# Shaping a nanobody against Spermatogenesis-associated protein 4

An arginine, long and positively charged, stood at the centre of a helical site on Spermatogenesis-associated protein 4, the target of a 117-residue nanobody. Every structure described here came from a model, and every effect on binding was computed from those structures rather than measured.

Target: MLPREVLKWLQSLDLSLPIRNTRRDFSNGYLIAEIFSWYYPKEIQMHSFDNGTSIETKTGNWSIITRFFQRQEFVIPREEIEGTIHCKPAAAQLLVQRIYAILTNRK

Starting nanobody: QVQLVESGGGLVQSGDSLRLSCTASGRTSGIAFMGWYRQAPGKRRELVADITNQGVPEYADSVKGRFTISRDNTKDTVYLQMNSLKPEDTAVYYCNAFDLDTMEKYWGKGTQVTVSS

Predicted structure:
């Protein structure tokens, strides 16, 4: 379950999809890309991403996202990314909280 | 577990073209993107271009319009077509690959590109 401040932040971004199950809804990377598209519109453009559940969709989305993470030198634990892709418990919650900290300069 | 082998480097004159290739072998099923970095003497290694397994390219500003990256998914091979070469493009060019399943980066040994004026 995401902290209240993180949920308020996500709502402020007016994302295209509701977050009903954090583990599932972030798994394909589409919402992660959308979050970053608000902060890095030159680097992340949503026309490159698909909101689907196939392995091809997940792989394509996360390939772009992880390339972007490397370019920005964001320090994100491997297990948070890998766990989100594979719908592991708590992984997406930890990842989204870390992204919140990165993008809002909080600790 | 992944090996990268570059080829196609050499000595050319300003304005010439070269085509680099890089073939991945070993456990390649998790490779999410491949591409090229370069390093000139006394300089940091810098991105030149890369391409995702879905064909989405990215280029450094200094090479846009002159270089084209492409990928042959059936051979785990990427190509860098370098047109209108300049002396500033002189560097060792390194193939790079990223595996999404293991989060590991792989590097080739590099191939020298030298552009004389």
């Amino acid at each position: 379950m995401l902290p209240r401040e993180v949920l308020k932040w996500l709502q402020s971004l007016d994302l295209s999809l509701p977050i009903r199950n954090t583990r599932r809804d972030f798994s394909n990377g589409y919402l992660i890309a959308e979050i970053f598209s608000w902060y890095y519109p030159k680097e992340i453009q949503m026309h490159s991403f698909d909101n689907g559940t196939s392995i091809e969709t997940k792989t394509g989305n996360w390939s772009i996202i992880t390339r972007f993470f490397q370019r920005q030198e964001f320090v994100i634990p491997r297990e948070e990314i890998e766990g989100t892709i594979h719908c592991k418990p708590a992984a997406a919650q930890l990842l989204v909280q870390r992204i919140y900290a990165i993008l809002t300069n909080r600790k | 577990q992944v090996q990268l082998v570059e080829s196609g480097g050499g000595l050319v004159q300003s304005g010439d073209s070269l085509r680099l290739s890089c073939t991945a072998s070993g456990r390649t099923s998790g490779i999410a993107f491949m591409g090229w970095y370069r390093q000139a003497p006394g300089k940091r290694r810098e991105l030149v271009a890369d391409i995702t397994n879905q064909g989405v390219p990215e280029y450094a500003d200094s090479v846009k319009g002159r270089f084209t990256i492409s990928r042959d998914n059936t051979k785990d091979t990427v190509y860098l077509q370098m047109n209108s070469l300049k002396p500033e493009d002189t560097a060792v060019y390194y193939c790079n690959a990223f595996d999404l399943d293991t989060m590991e980066k792989y590097w080739g040994k590099g191939t020298q590109v030298t552009v004389s004026s």

Numbering runs sequentially along each chain, not by an antibody scheme. The central arginine, target Arg67, initially formed salt bridges with binder Asp50 and Glu58, as did target Arg71. Each trial mutated the reference, meaning the best nanobody so far, which at first was the starting one.

## Trial 1: Glu58→Asp

Glu58→Asp left predicted binding about the same. In CDR2, glutamate had bridged target Arg67 and Arg71, whereas the shorter aspartate reached only Arg71 and packed against it. One bridge apparently sufficed here, but the mutation was not kept.

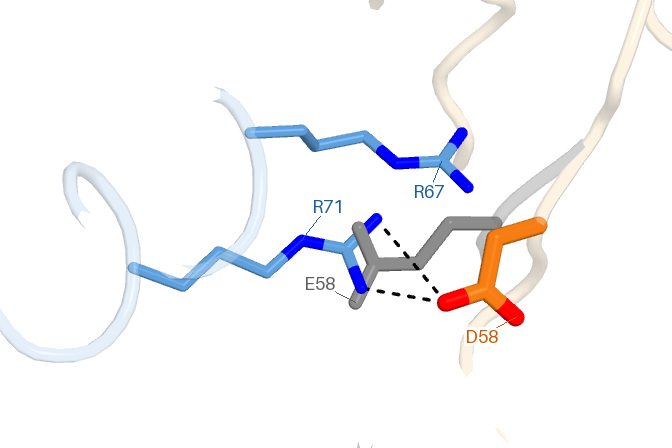
Glu58→Asp beside target Arg67 and Arg71, with the old side chain gray, the new one orange and target residues blue. Here and below, any dashes link polar atoms that lie close in one sampled model; only those that persist from model to model count as bonds in the text.

## Trial 2: Pro57→Ile

Pro57→Ile made predicted binding weaker, and the variant could not be placed reliably. Proline had only grazed target Arg67, so contacts did not explain the loss. Its rigid ring may have helped shape CDR2.

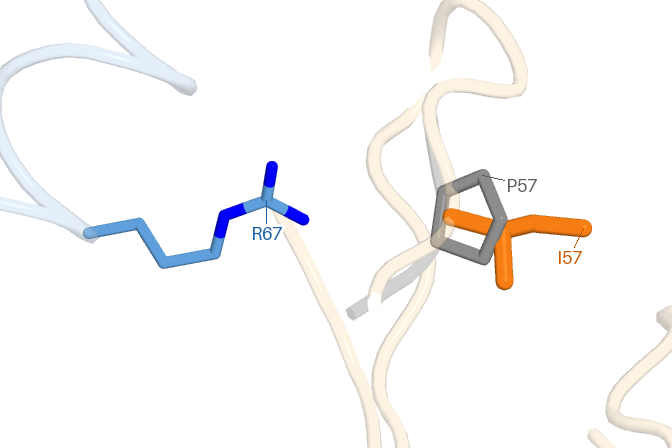
Pro57→Ile near target Arg67.

## Trial 3: Ile51→Gln/Asn53→Arg/Leu100→Arg

Ile51→Gln/Asn53→Arg/Leu100→Arg lowered predicted affinity and left the binding position uncertain. The two CDR2 residues had made little contact, but Leu100 in CDR3 had rested on target Trp62, Thr66 and Ile85. A charge probably suited that largely nonpolar patch poorly, although any of the three could have contributed.

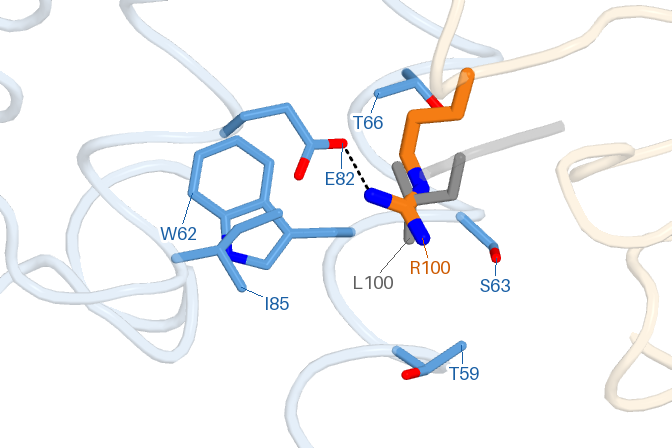
Leu100→Arg among target Thr59, Trp62, Ser63, Thr66, Glu82 and Ile85.

## Trial 4: Ala32→Gly

With Ala32→Gly, predicted affinity was essentially unchanged. This CDR1 position traded packing on target Ser63 for a backbone hydrogen bond to it. Binder Leu100 gained target Thr59 but lost Ile85, and binder Phe98 lost target Thr66. The exchanges seemed to cancel, and the reference stood.

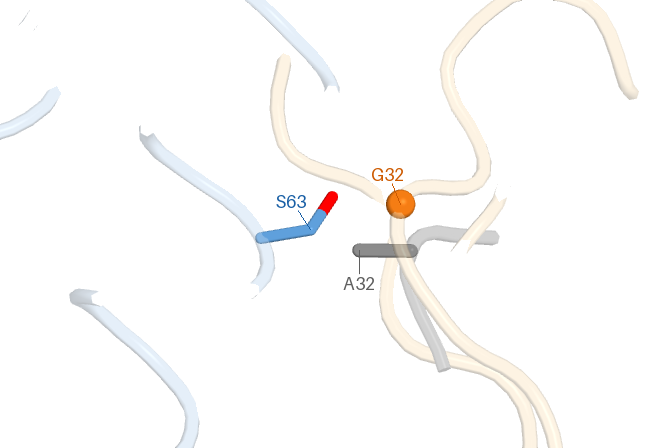
Ala32→Gly next to target Ser63.

## Trial 5: Ala32→Gly/Phe33→Leu/Thr102→Asp

Ala32→Gly/Phe33→Leu/Thr102→Asp gave a predicted gain and became the reference. Gly32 only brushed the target, Leu33 packed on target Arg67 as phenylalanine had, and position 102 in CDR3 lost its backbone hydrogen bond to target Arg78. Elsewhere, binder Asn53 gained a hydrogen bond to the backbone of target Glu56, while binder Asp50 lost its bridge to target Arg71. Smaller CDR1 side chains may have let the loops resettle, but no single mutation could be credited.

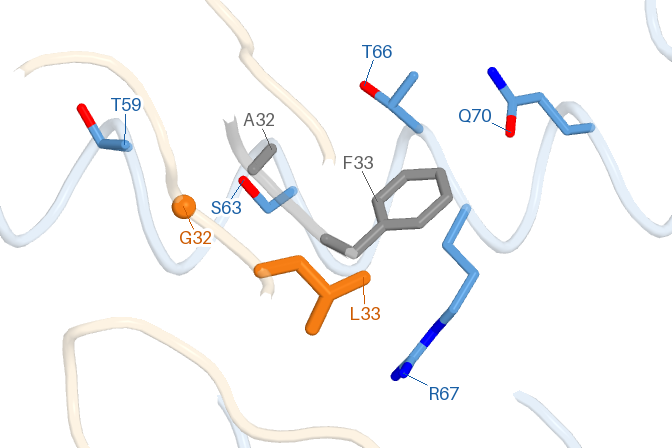
Phe33→Leu and Ala32→Gly with target Thr59, Ser63, Thr66, Arg67 and Gln70.

## Trial 6: Thr52→Asp/Glu58→Arg

A large predicted loss followed Thr52→Asp/Glu58→Arg, with no dependable model of the complex. Thr52 had packed on target Ile64, and Glu58 had bridged target Arg67 and Arg71. The pair plausibly put a charge against a hydrophobic residue and replaced attraction with repulsion.

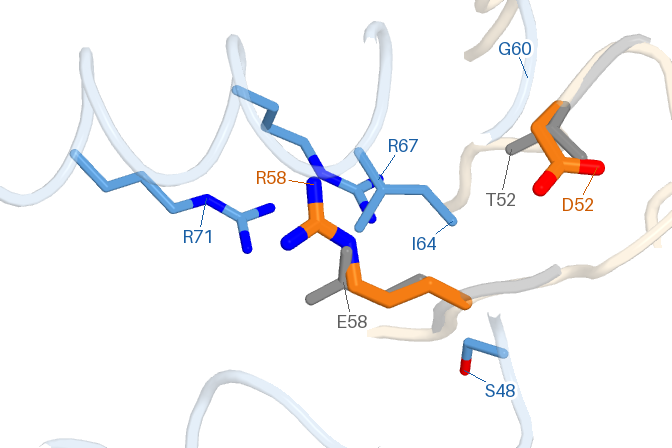
Glu58→Arg and Thr52→Asp, overlaid on the reference pose, with target Ser48, Gly60, Ile64, Arg67 and Arg71.

## Trial 7: Leu33→Phe/Val56→Asn

Leu33→Phe/Val56→Asn weakened predicted binding. Phe33 added target Ser63 to its packing on Arg67. In CDR2, Val56 had touched target Ser48, whereas asparagine packed on target Ile64 and hydrogen-bonded to Arg67. However, binder Asn53 lost its bond to the backbone of target Glu56, and binder Leu100 left target Ile85. Those losses may have outweighed the new contacts.

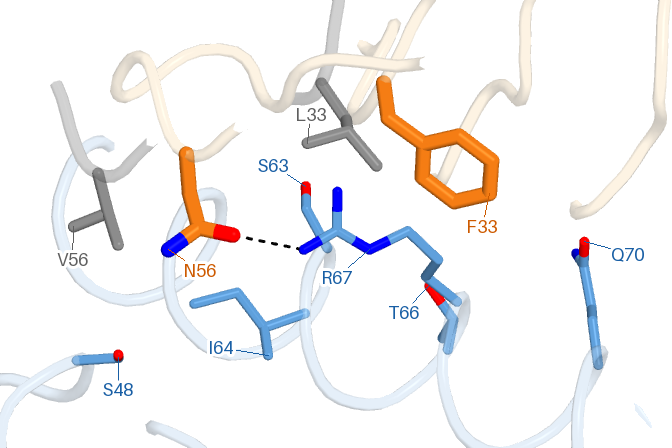
Leu33→Phe and Val56→Asn with target Ser48, Ser63, Ile64, Thr66, Arg67 and Gln70.

## Trial 8: Asp50→Val

Predicted affinity was far lower with Asp50→Val, and no trustworthy pose emerged. Aspartate in CDR2 had formed a salt bridge with target Arg67, which valine cannot do. As a lone mutation, this was good evidence that the charge pair anchored the modelled interface.

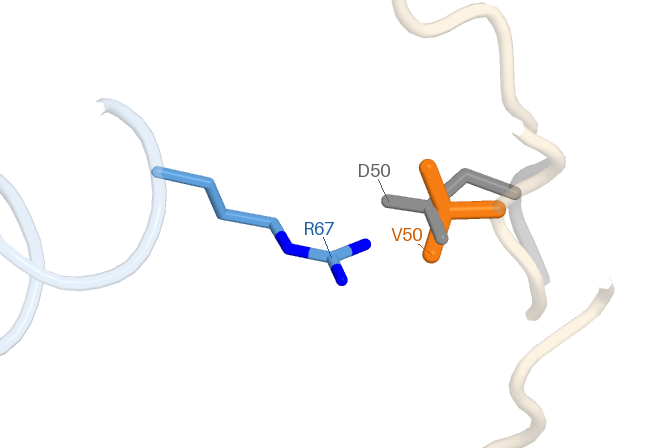
Asp50→Val, overlaid on the reference pose, facing target Arg67.

## Trial 9: Thr52→Val/Leu100→Arg

Thr52→Val/Leu100→Arg made predicted binding much weaker and left the pose unresolved. Thr52 had lain against target Ile64, and Leu100 against target Thr59, Trp62 and Ile85. Valine preserves threonine's shape, so the charged arginine was the likelier cause, though the missing hydroxyl could also have mattered.

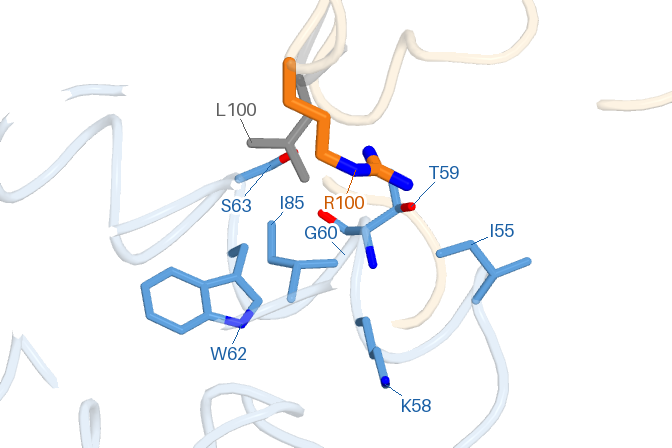
Leu100→Arg, overlaid on the reference pose, with target Ile55, Lys58, Thr59, Gly60, Trp62, Ser63 and Ile85.

## Trial 10: Asn53→Ile

Asn53→Ile brought a predicted loss. Asparagine had hydrogen-bonded to the backbone of target Glu56 and Gly60, which isoleucine merely skimmed. Binder Val56 and Leu100 also lost some packing. Exposed backbone needs a polar partner, and isoleucine's side chain offers none.

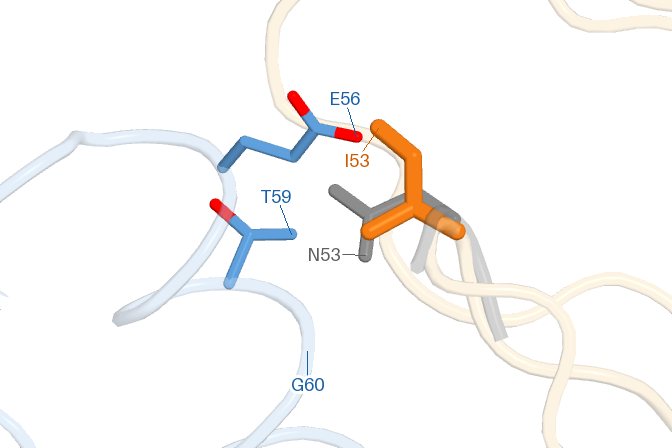
Asn53→Ile beside target Glu56, Thr59 and Gly60.

## Trial 11: Lys105→Arg

Lys105→Arg strengthened predicted binding and was carried forward. Both CDR3 side chains hydrogen-bonded to target Gln70, but arginine's broader tip may have offered better geometry. Binder Leu33, Asn53 and Val56 gained packing on target Ser63, Thr59 and Ile64, respectively, while contacts with target Ser48 and Ile85 lapsed. The benefit may therefore have been partly indirect.

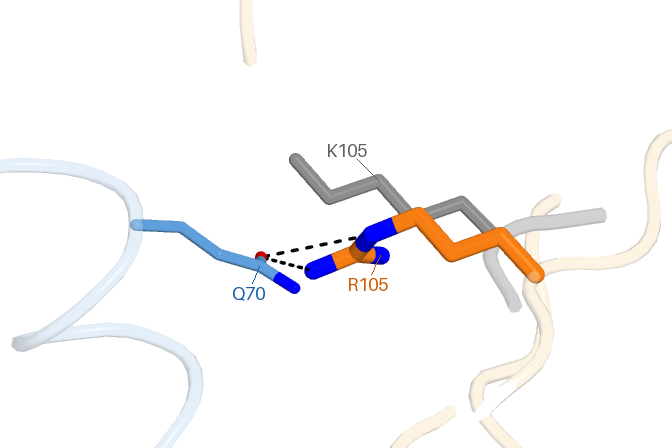
Lys105→Arg next to target Gln70.

## Trial 12: Asp101→Phe

Predicted affinity was lower after Asp101→Phe. Aspartate in CDR3 had scarcely reached target His86, whereas phenylalanine packed on target Ile55. That added hydrophobic contact did not explain the loss; perhaps the loop was better suited to a small polar residue.

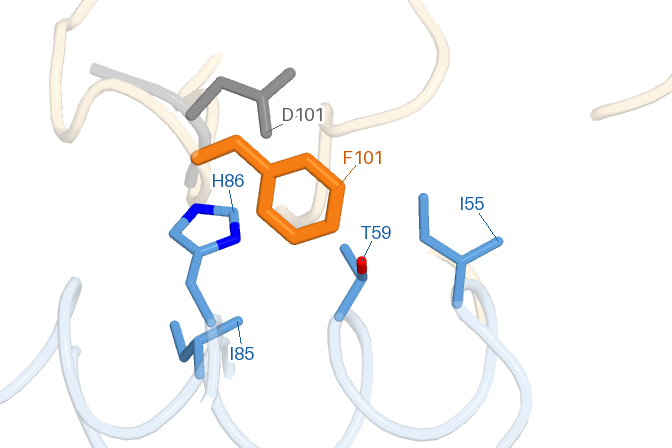
Asp101→Phe with target Ile55, Thr59, Ile85 and His86.

## Trial 13: Glu58→Asp/Phe98→Leu

Glu58→Asp/Phe98→Leu raised predicted affinity and became the reference. Asp58 kept the bridge to target Arg71 but only packed against Arg67. Leu98 in CDR3 sat on target Thr66, as phenylalanine had. Binder Val56 gained a backbone hydrogen bond to target Arg67, and binder Met103 reached target Glu82. Glu58→Asp alone had been neutral, which pointed toward Leu98 or the combination, although the reference had changed since then.

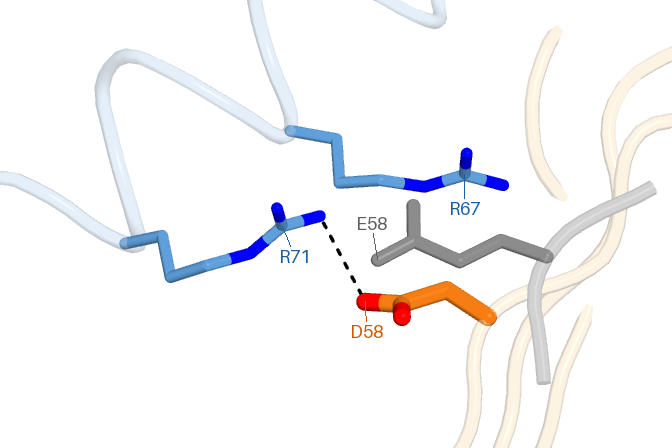
Glu58→Asp beside target Arg67 and Arg71.

## Trial 14: Asn53→Ser/Pro57→Ile

Asn53→Ser/Pro57→Ile caused a steep predicted loss, with no convincing placement on the target. Asn53 had bonded to the backbone of target Glu56 and Gly60 and packed on Thr59, a reach that serine probably lacked. Pro57 had hardly met target Arg67, but replacing it had already been unfavorable alone.

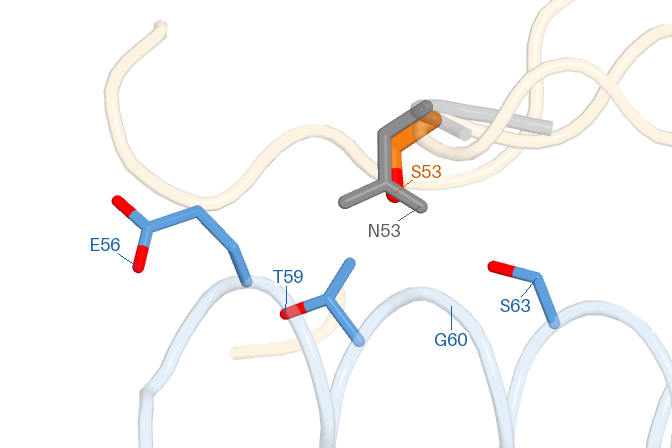
Asn53→Ser, overlaid on the reference pose, with target Glu56, Thr59, Gly60 and Ser63.

## Trial 15: Leu33→His/Leu100→Tyr

Predicted binding was far weaker with Leu33→His/Leu100→Tyr, and the complex could not be modelled with confidence. Leu33 had packed on target Ser63 and Arg67, and Leu100 on target Thr59 and Trp62. Rigid rings bearing polar groups may have fitted these surfaces poorly, but their effects were not separated.

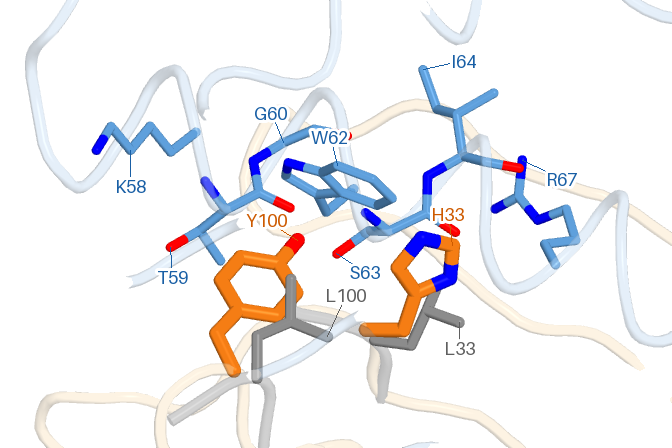
Leu100→Tyr and Leu33→His, overlaid on the reference pose, with target Lys58, Thr59, Gly60, Trp62, Ser63, Ile64 and Arg67.

## Trial 16: Asn53→Ser/Leu98→Phe/Arg105→Lys

Asn53→Ser/Leu98→Phe/Arg105→Lys lowered predicted affinity sharply. Ser53 kept the bond to the backbone of target Gly60 but lost Glu56 and Thr59. Phe98 still packed on target Thr66, while Lys105 no longer hydrogen-bonded to target Gln70. Weaker polar anchoring in both loops was a plausible cause, and a restored bridge from binder Asp50 to target Arg71 did not make up the loss.

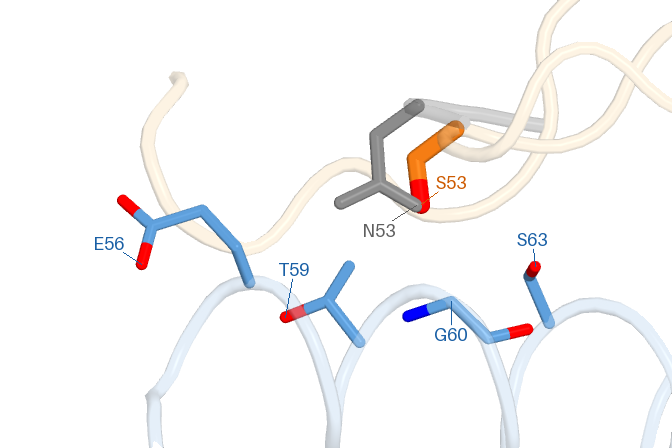
Asn53→Ser near target Glu56, Thr59, Gly60 and Ser63.

## Trial 17: Asn53→Ser/Gln54→Pro/Asp101→Ser

Asn53→Ser/Gln54→Pro/Asp101→Ser resulted in a predicted loss. Ser53 exchanged asparagine's contacts for a backbone hydrogen bond to target Ser63. Pro54 packed on target Gly60, giving up glutamine's bond to the backbone of target Glu56. Ser101, like aspartate, stayed at the fringe near target Glu82 and His86. The loosened hold of CDR2 on target Glu56 seemed the likeliest explanation.

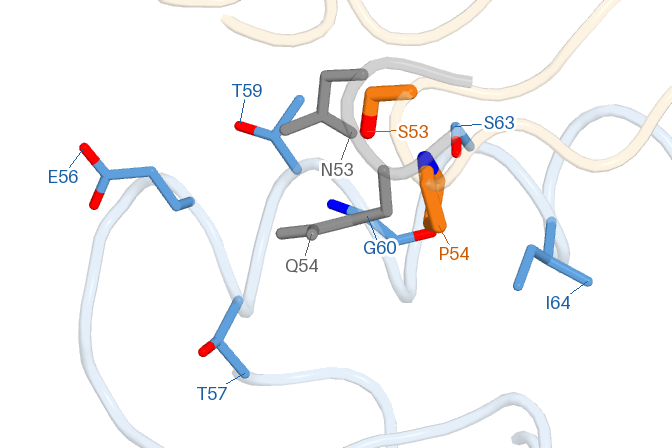
Asn53→Ser and Gln54→Pro with target Glu56, Thr57, Thr59, Gly60, Ser63 and Ile64.

## The resulting design

The best design came from trial 13 and carried Ala32→Gly/Phe33→Leu/Glu58→Asp/Phe98→Leu/Thr102→Asp/Lys105→Arg. Its predicted binding was much stronger than the starting nanobody's, and its interface was modelled with confidence.

Final nanobody: QVQLVESGGGLVQSGDSLRLSCTASGRTSGIGLMGWYRQAPGKRRELVADITNQGVPDYADSVKGRFTISRDNTKDTVYLQMNSLKPEDTAVYYCNALDLDDMERYWGKGTQVTVSS

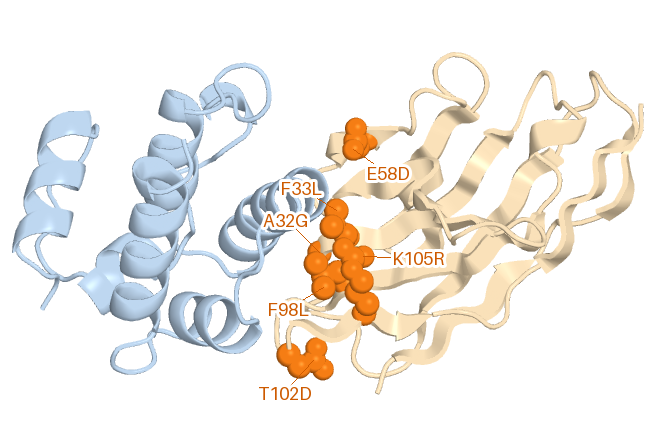
The whole final complex, with the target pale blue, the binder pale orange and side chains that differ from the start as orange spheres.

## What this target wants from a binder

The predictions favored acidic side chains opposite the target's arginines: binder Asp50 for target Arg67, and aspartate or glutamate at binder position 58 for target Arg71. They also favored polar partners for the backbone of target Glu56 and Gly60, supplied by binder Asn53 and supported by Gln54. At binder position 105, arginine was preferred to lysine opposite target Gln70.

Moderately sized nonpolar residues supplied the packing. Binder Leu33 lay on target Ser63 and Arg67, Leu98 on target Thr66, and Leu100 on target Thr59 and Trp62, although none of these leucines was tested alone. Binder Met103 and Glu104 met target Arg78 but were never varied.

The predictions argued against removing the charge at binder position 50, replacing Pro57 or Asn53, and placing phenylalanine at 101. Arginine at 58, and arginine or tyrosine at 100, appeared only in unfavorable combinations. Overall, the models favored keeping the polar anchors and compact packing over adding bulk for extra contacts.